Scientist: An aromatic ring, a phenylalanine flanked by charged residues, marks this site on methylated-DNA--protein-cysteine methyltransferase.

The target: MYYSTNYSSPLGEMIIVSDGEAVCGLWFYGQKHFKENIGKTIQKDDLAIFKKVTKFLDDYFNALNPEIDFKLKPKGSEFRLKVWRILCKIPYGETLTYGEIAGKISKTMSAQAVGGAVGHNPISILIPCHRVLGANGKLTGYAAGIDKKIELLKLEKNRL

The starting minibinder, with 64 residues: MSRRRRRRERRKRELEPVIEPLKALFADIEPGDLDDEVQDLMEKVADAYAALLTDDDIDDEFNQ

Co-folded model of the target and the binder:
């Protein structure tokens, strides 16, 4: 069973999805792939995990680097899971290119295949796909729109 | 070396000749500029290949 709650961020409205024990989704309303592979959710605002995620997001949007003290359980193919694990290791305020991520998987992996997995990230911010850039420094391919990607990167560079 | 591990290594060698030409074909196109259908195809091929990789190919790059 999936549960949900809404979160009002400075960049727009978001939905948080959980199975009661782990975060399974975090999307901006109106983004590409919204609630992909989740199906029906039941709104239940008082779950303990939602309080933890909300606290994290409040601190994050205040330009802090809060610790994640809850589990993530993204749903995806084995390839997508490999890519998302790499994203989770990109430090706050830092970036990797699609090509660098591909190289961490294998010599034969293409940046283009990585781009697909990055774009289907089900847990925005917590799996930091906004920290991925093109080889030429181009800010393309963010599911919630390039403007939000820019704002997230600016927030992380203005950490106090 | 187990029979299961030898089969996985053989499949890995069989897939690499398919993956390498696909990678080369689109190497000059940024991921954000690639058509969604082509990107989905490349991802499906990547997923089949990733199922044959060991955790050792990834863990050493991410451990501190």
């Amino acid at each position: 069973m999936y549960y949900s709650t809404n979160y009002s961020s400075p960049l727009g409205e978001m939905i948080i999805v959980s199975d009661g024990e782990a975060v399974c989704g975090l999307w901006f309303y109106g983004q590409k792939h919204f609630k992909e592979n989740i199906g029906k959710t039941i709104q239940k605002d008082d779950l303990a995990i939602f309080k933890k995620v909300t606290k994290f997001l409040d601190d994050y949007f205040n330009a802090l680097n809060p610790e994640i003290d809850f589990k993530l359980k993204p749903k995806g193919s084995e390839f997508r899971l490999k890519v998302w694990r790499i994203l989770c290791k990109i430090p706050y305020g830092e970036t990797l290119t699609y090509g660098e991520i591909a190289g961490k998987i294998s010599k034969t992996m293409s940046a283009q295949a990585v781009g697909g997995a990055v774009g289907h990230n089900p847990i925005s911010i917590l799996i930091p796909c906004h920290r991925v850039l093109g080889a030429n420094g181009k800010l393309t391919g963010y599911a919630a729109g390039i403007d939000k990607k820019i704002e997230l990167l600016k927030l992380e560079k203005n950490r106090l | 070396m187990s029979r299961r591990r030898r089969r996985r290594e053989r499949r890995k060698r069989e897939l690499e000749p398919v993956i390498e030409p696909l990678k080369a074909l689109f190497a000059d196109i940024e991921p954000g500029d690639l058509d969604d259908e082509v990107q989905d195809l490349m991802e499906k091929v990547a997923d089949a290949y990733a199922a044959l990789l060991t955790d050792d190919d990834i863990d050493d790059e991410f451990n501190q």

Colleague: Every structure and outcome here is a model's prediction, not a measurement. Mutated residues are the binder's; the partners they touch are the target's.

Scientist: Binder Lys23 hydrogen-bonds to the Lys107 backbone, Ile29's backbone bonds to Gln112, and Ala50 meets Phe79 and Lys82. Would a Lys23Arg, Ile29Ala, Asp33Lys and Ala50Met variant outcompete the start?

Colleague: No, it is predicted to lose. It has no reliable placement, so contacts cannot explain why.

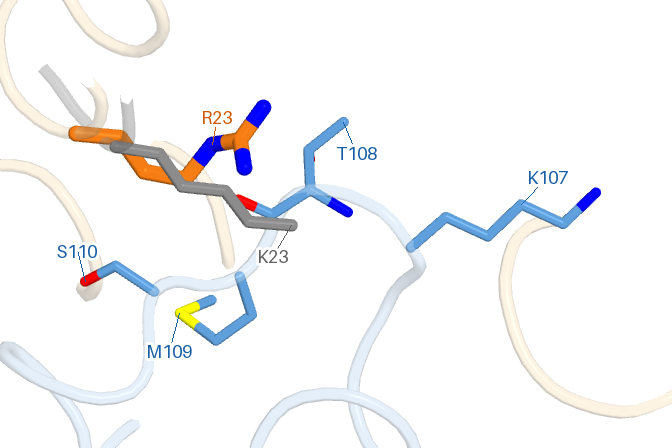
Lys23Arg, old side chain gray and new orange, with target Lys107 through Ser110 in blue. Only one of the repeated predictions is pictured each time, with dashes for its possible hydrogen bonds; some don't hold up in repeat predictions, and the text doesn't count them.

Scientist: In the binder's second helix, Gln39 touches Gly116 and Glu43 forms a salt bridge with Arg80. Are Gln39Ile, Glu43Trp and Asp57Ser likely to reinforce the interaction?

Colleague: No, predicted binding is badly undermined, and the docking is uncertain. Losing the charge that pairs with Arg80 may contribute.

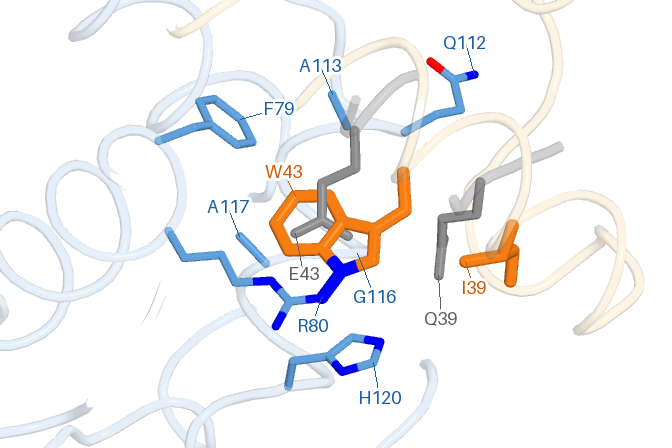
Glu43Trp and Gln39Ile near target Phe79, Arg80 and Gly116.

Scientist: Binder Ile19 touches Thr108, and loop residue Pro31 rests against Tyr98, Ala111 and Gln112. Tell me whether Ile19His, Glu30Trp, Pro31Leu and Asn63Asp leave binding better or worse.

Colleague: Far worse in the model, with no dependable arrangement. Proline's rigid ring may shape that loop, though its effect isn't isolated.

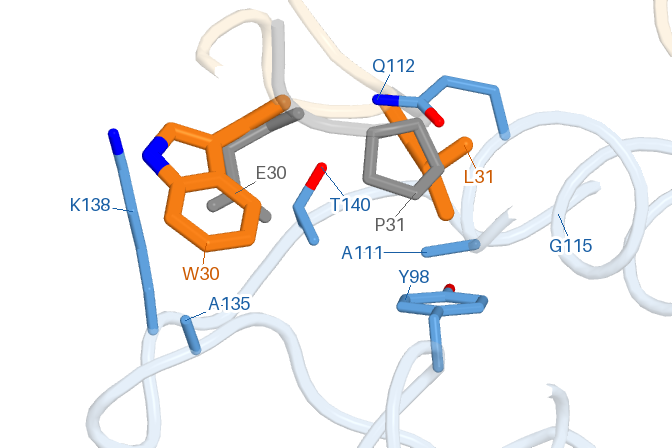
Pro31Leu and Glu30Trp near target Tyr98, Gln112 and Lys138.

Scientist: Binder Met42 touches Ala113, while Glu61 has no steady partner. Does a Gln39Asp, Met42Phe, Glu43Asp and Glu61Ile variant bind less or more avidly?

Colleague: About equally, by prediction, so the start remains the current lead. Asp39 bonds to His120, Phe42 spans Ser110, Gln112 and Ala113, Asp43 keeps the Arg80 bridge, and Ile61 reaches Cys88. Binder Ile19 and Glu20 leave Thr108, perhaps offsetting those gains.

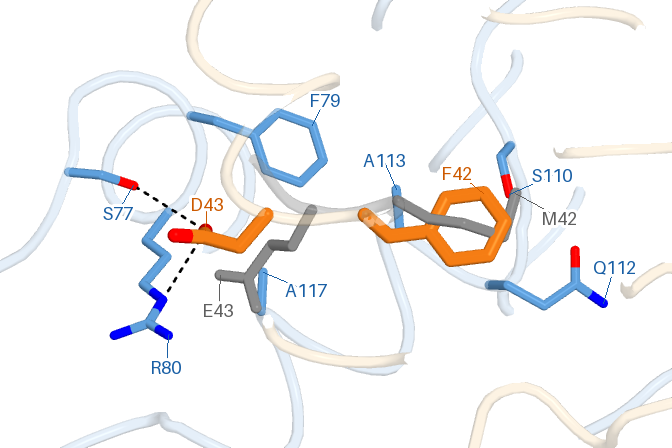
Glu43Asp and Met42Phe near target Arg80, Ser110 and Ala113.

Scientist: Binder Asp47 hydrogen-bonds to Ser77 and the backbone of Glu78 and Phe79. Would Ile19Val, Asp47Pro, Tyr49Phe and Phe62Leu beat the current lead?

Colleague: No, the variant is expected to lose, and its position is unresolved. Proline cannot make those bonds and may distort the helix.

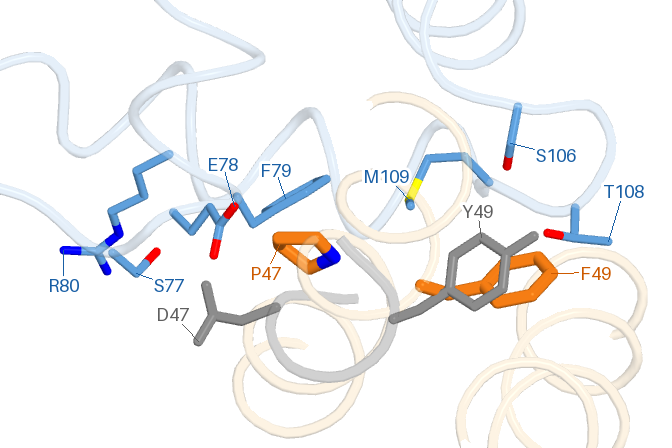
Asp47Pro and Tyr49Phe overlaid on the earlier pose, near target Ser77, Phe79 and Thr108.

Scientist: Binder Ala46 touches Phe79 and Met109, and Ile29 has its backbone bond to Gln112. Are Ile29Asn and Ala46Met likely to reinforce binding?

Colleague: Yes, the model says so, and this becomes the current lead. The binder shifts, Met46 lies against Met109 and Ser110, and Asn29 keeps the backbone bond. Methionine may fill space that alanine leaves empty, though either mutation could be responsible.

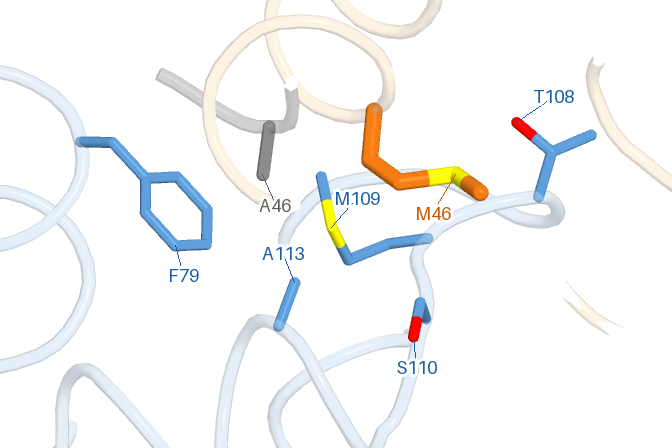
Ala46Met near target Phe79, Met109 and Ser110.

Scientist: Binder Gln39 now bonds to the backbone of Gln112 and Ala113, and Tyr49 touches Thr108. Do Gln39Asp and Tyr49Trp leave binding better or worse?

Colleague: Far worse, as computed. In a shifted pose, Trp49 bonds to Thr108, Asp39 only grazes Gly116 and His120, and binder Asp47 loses a salt bridge with Lys82. Tryptophan's bulk may displace the helix.

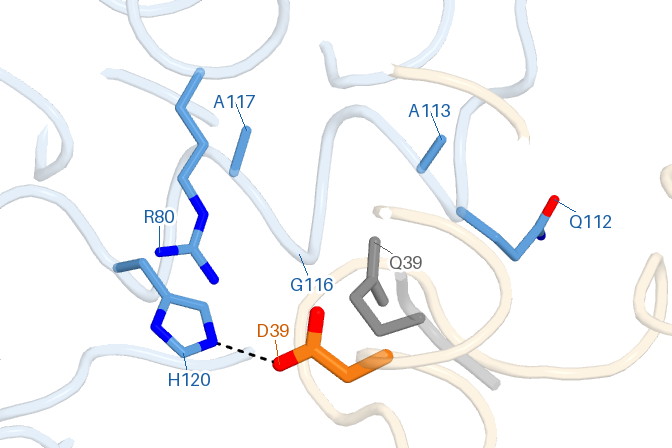
Gln39Asp near target Gln112, Ala113, Gly116 and His120.

Scientist: Binder Lys23 bonds to the Thr108 backbone, Pro31 meets Tyr98 and Ala111, and Ala50 skims Met109. Do Lys23Ile, Pro31Val and Ala50Leu make binding less or more avid?

Colleague: Much less avid, the model predicts, with no settled placement. Isoleucine's side chain cannot donate lysine's hydrogen bond, which is one possible cost.

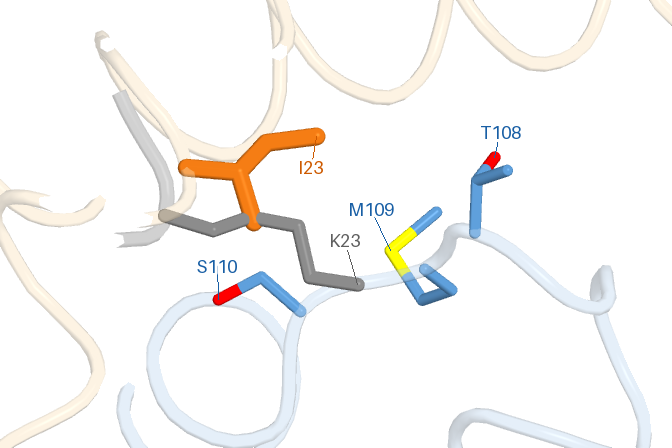
Lys23Ile overlaid on the earlier pose, near target Thr108, Met109 and Ser110.

Scientist: Binder Glu43 pairs with Arg80, and Met46 covers Met109 and Ser110. Would a Lys23His, Asn29His, Glu43Ser and Met46Thr variant outcompete the current lead?

Colleague: No, it is predicted to lose heavily. The binder moves, His23 bonds to Ser110, and Thr46 touches Phe79, Met109 and Ala113, but Ser43 scarcely reaches Arg80. Lost salt bridges to target Arg80 and Lys82 may outweigh the gains.

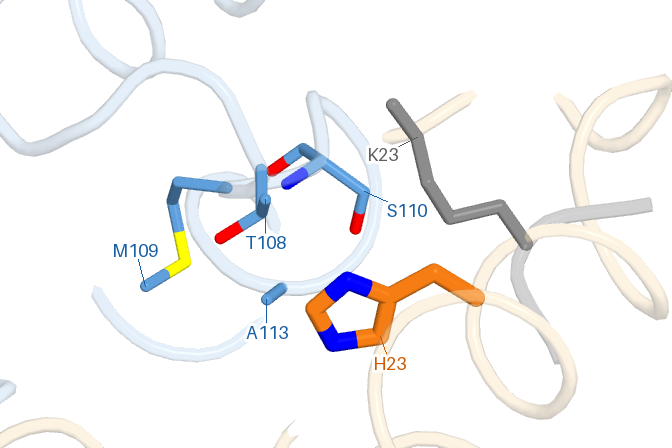
Lys23His near target Met109 and Ser110.

Scientist: Binder Glu43 also leans on Phe79 and Ala113, and Tyr49 on Thr108. Are Glu43Asp and Tyr49Trp likely to reinforce the interaction?

Colleague: No, modelled binding is severely undermined, and no clear pose emerges. Asp43 appeared earlier in an evenly matched variant, so suspicion leans toward tryptophan.

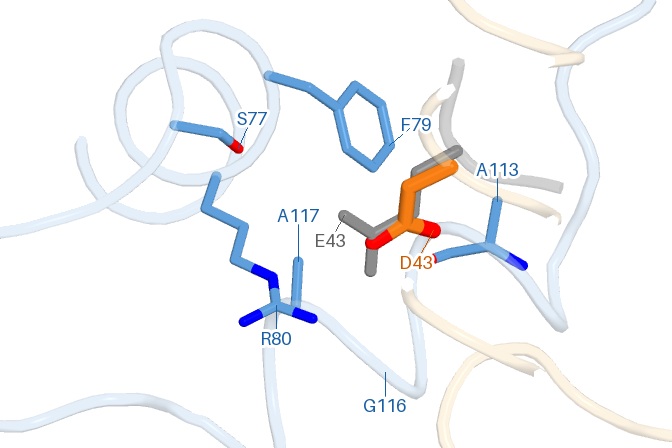
Glu43Asp overlaid on the earlier pose, near target Phe79, Arg80 and Ala113.

Scientist: Next come Asp36His, Glu43Val, Ala50His and Leu53Asp. Of the old residues, only Glu43, Arg80's partner, makes firm contact. Is binding better or worse?

Colleague: Far worse, by prediction, without a trustworthy arrangement. Valine removes the acid, and histidine may crowd position 50.

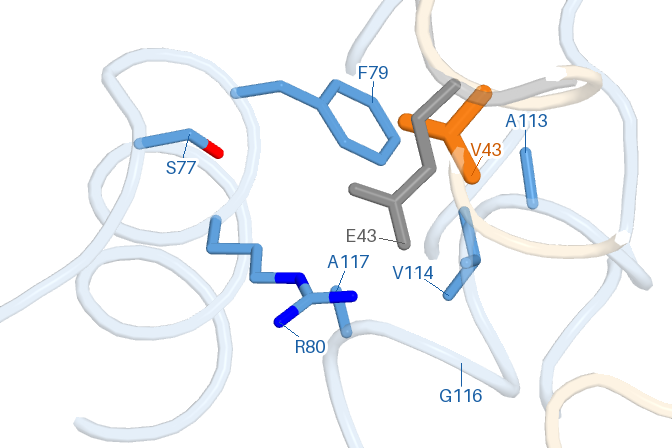
Glu43Val overlaid on the earlier pose, near target Ser77, Phe79 and Arg80.

Scientist: Binder Met42 and Met46 both touch Ser110, while Gln39 holds the nearby target backbone. Does a Gln39Asp, Met42Phe and Met46Ala variant bind less or more avidly?

Colleague: Much less avidly in the model, which cannot place it reliably. The first two mutations seemed tolerated together before, hinting that the loss of methionine at 46 matters.

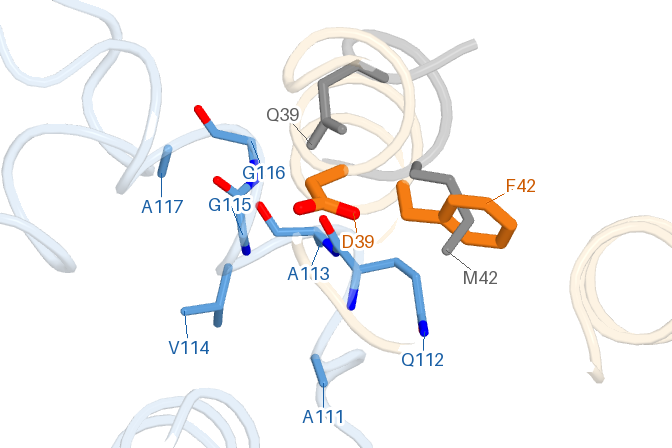
Gln39Asp and Met42Phe overlaid on the earlier pose, near target Gln112, Ala113 and Gly116.

Scientist: Binder Ile19 brushes Thr108, where Tyr49 rests. Would Ile19Leu with Tyr49Trp beat the current lead?

Colleague: No, a large loss is predicted, with the docking in doubt. Swapping isoleucine for leucine is mild, so the larger ring again looks suspect.

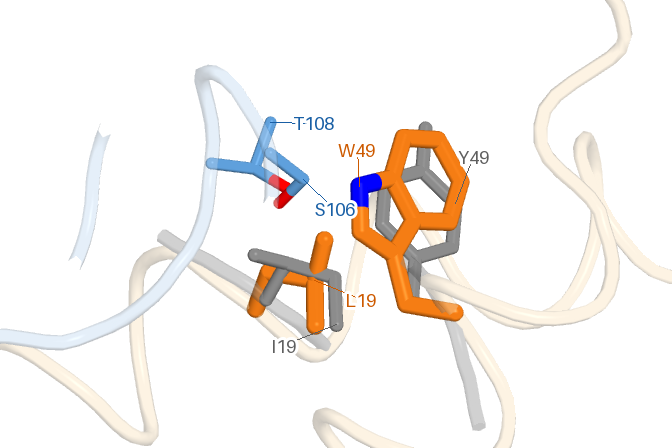
Tyr49Trp and Ile19Leu overlaid on the earlier pose, near target Ser106 and Thr108.

Scientist: Binder Ala51 and Glu61 lack steady partners, while Gln39 bonds to Gln112 and Ala113. Are Gln39Asp, Ala51Lys and Glu61Ile likely to reinforce binding?

Colleague: Yes, predicted binding is reinforced, making this the current lead. The pose shifts, Lys51 lies against Glu78, and Ile61 against Cys88, while Asp39 makes only glancing contact. Complementary charge and added hydrophobic contact could both help.

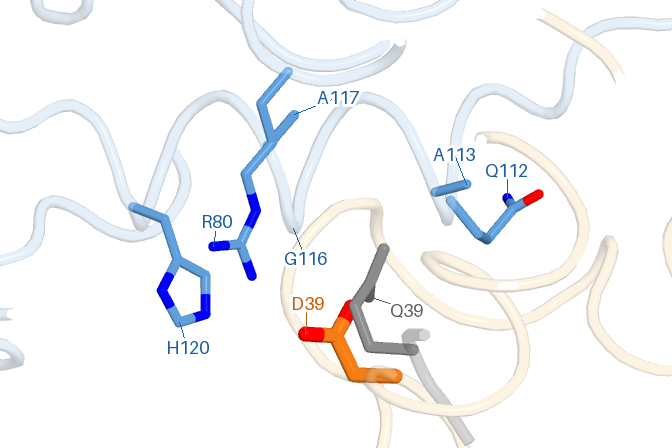
Gln39Asp near target Ala113, Gly116 and His120.

Scientist: Beside Ile61, binder Phe62 nestles among Leu72, Pro74, Leu81, Trp84, Arg85, Cys88 and Ile127. Asp47 still bonds to the Glu78 and Phe79 backbone. Do Gly32Tyr, Asp47Tyr, Ile61Asp and Phe62Gln leave binding better or worse?

Colleague: Far worse, as modelled. The binder shifts, Tyr32's backbone bonds to Gln112 and Tyr47 bonds to Glu78, but Asp61 and Gln62 disengage. Polar side chains probably suit that largely greasy patch poorly, and Asp47's bonds to the backbone are gone too.

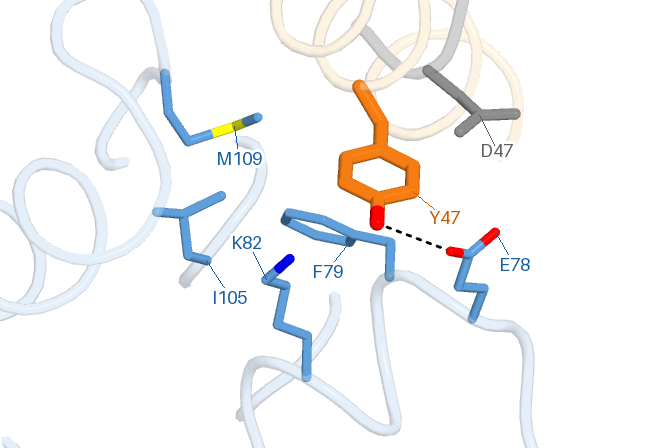
Asp47Tyr, with the old binder overlaid on the new pose, near target Glu78, Phe79 and Lys82.

Scientist: Binder Glu16 touches Thr108, Glu20 grazes it, and Tyr49 bonds to Ser106 while covering Thr108 and Met109. Do Glu16Gln, Glu20Gln and Tyr49Ala make binding less or more avid?

Colleague: Much less avid, by prediction. The binder sits differently, and none of the new residues holds a contact. Tyrosine's ring and hydroxyl may help set the orientation.

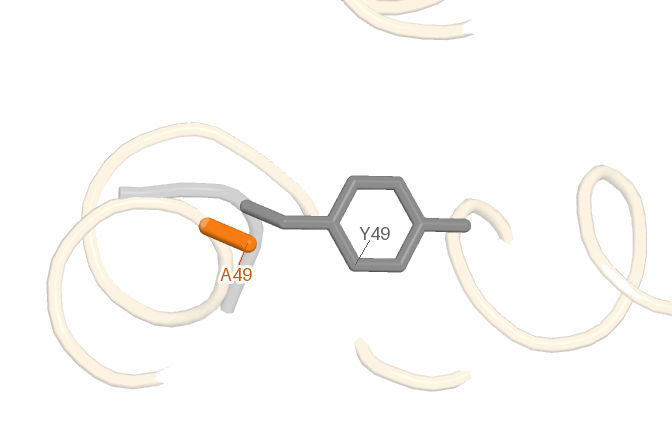
Tyr49Ala, with the old binder overlaid on the new pose and no target residue close enough to draw.

Scientist: Binder Asn29 bonds to Gln112, Met42 touches Ala113, Ala50 meets Phe79 and Lys82, and Ile58 meets Arg85 and Ile86. Would Asn29Val, Met42Phe, Ala50Val and Ile58Asp outcompete the current lead?

Colleague: Yes, the model expects so, and they are kept. Val29 retains the backbone bond, Phe42 adds Ser110 and Gln112, Val50 adds Glu78, and Asp58 lets go. Fuller packing along the helix plausibly helps, though no mutation is isolated.

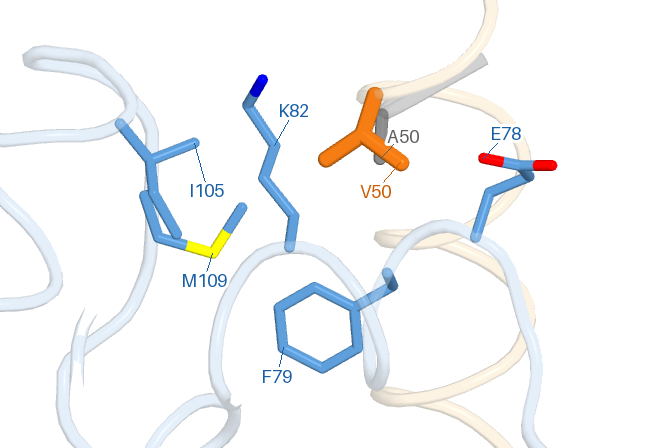
Ala50Val near target Glu78, Phe79 and Lys82.

Scientist: Which design is best overall?

Colleague: That last variant, predicted to bind far better than the start, with a confidently modelled interface: MSRRRRRRERRKRELEPVIEPLKALFADVEPGDLDDEVDDLFEKVMDAYVKLLTDDDDDDIFNQ

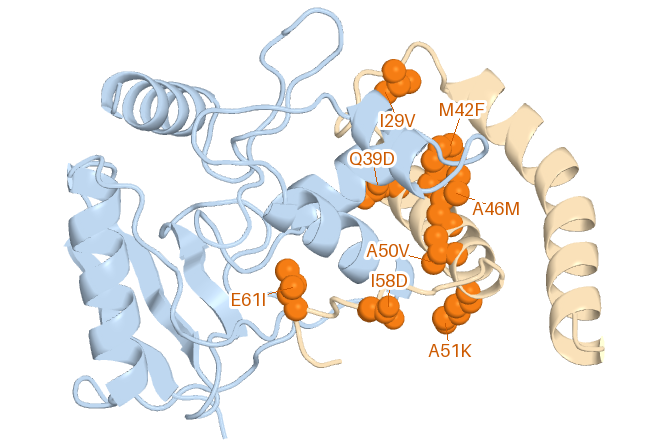
The final complex, target pale blue and binder pale orange, with side chains that differ from the start as orange spheres.

Scientist: What does this target want from a binder?

Colleague: The predictions favor a hydrophobic helix face, with binder Phe42, Met46 and Val50 covering target Phe79, Met109 and Ala113. In the binder's tail, they favor nonpolar Ile61 against Cys88 and Phe62 in the patch around Trp84.

Polar binder residues border that face: Glu43 near Ser77 and Arg80, Asp47 at the Glu78 and Phe79 backbone, Lys23 at the Lys107 and Thr108 backbone, and Tyr49 bonding to Ser106 and Thr108. In the binder's loop, Pro31 meets Tyr98, while position 29 bonds through its backbone and accepts different side chains.

The predictions disfavor tryptophan or alanine at 49, losing the acids at 43 or 47, shrinking Met46, replacing Lys23 or Pro31, going bulkier than valine at 50, and polar residues at 61 and 62. Because the mutations always come in groups, each preference remains an inference.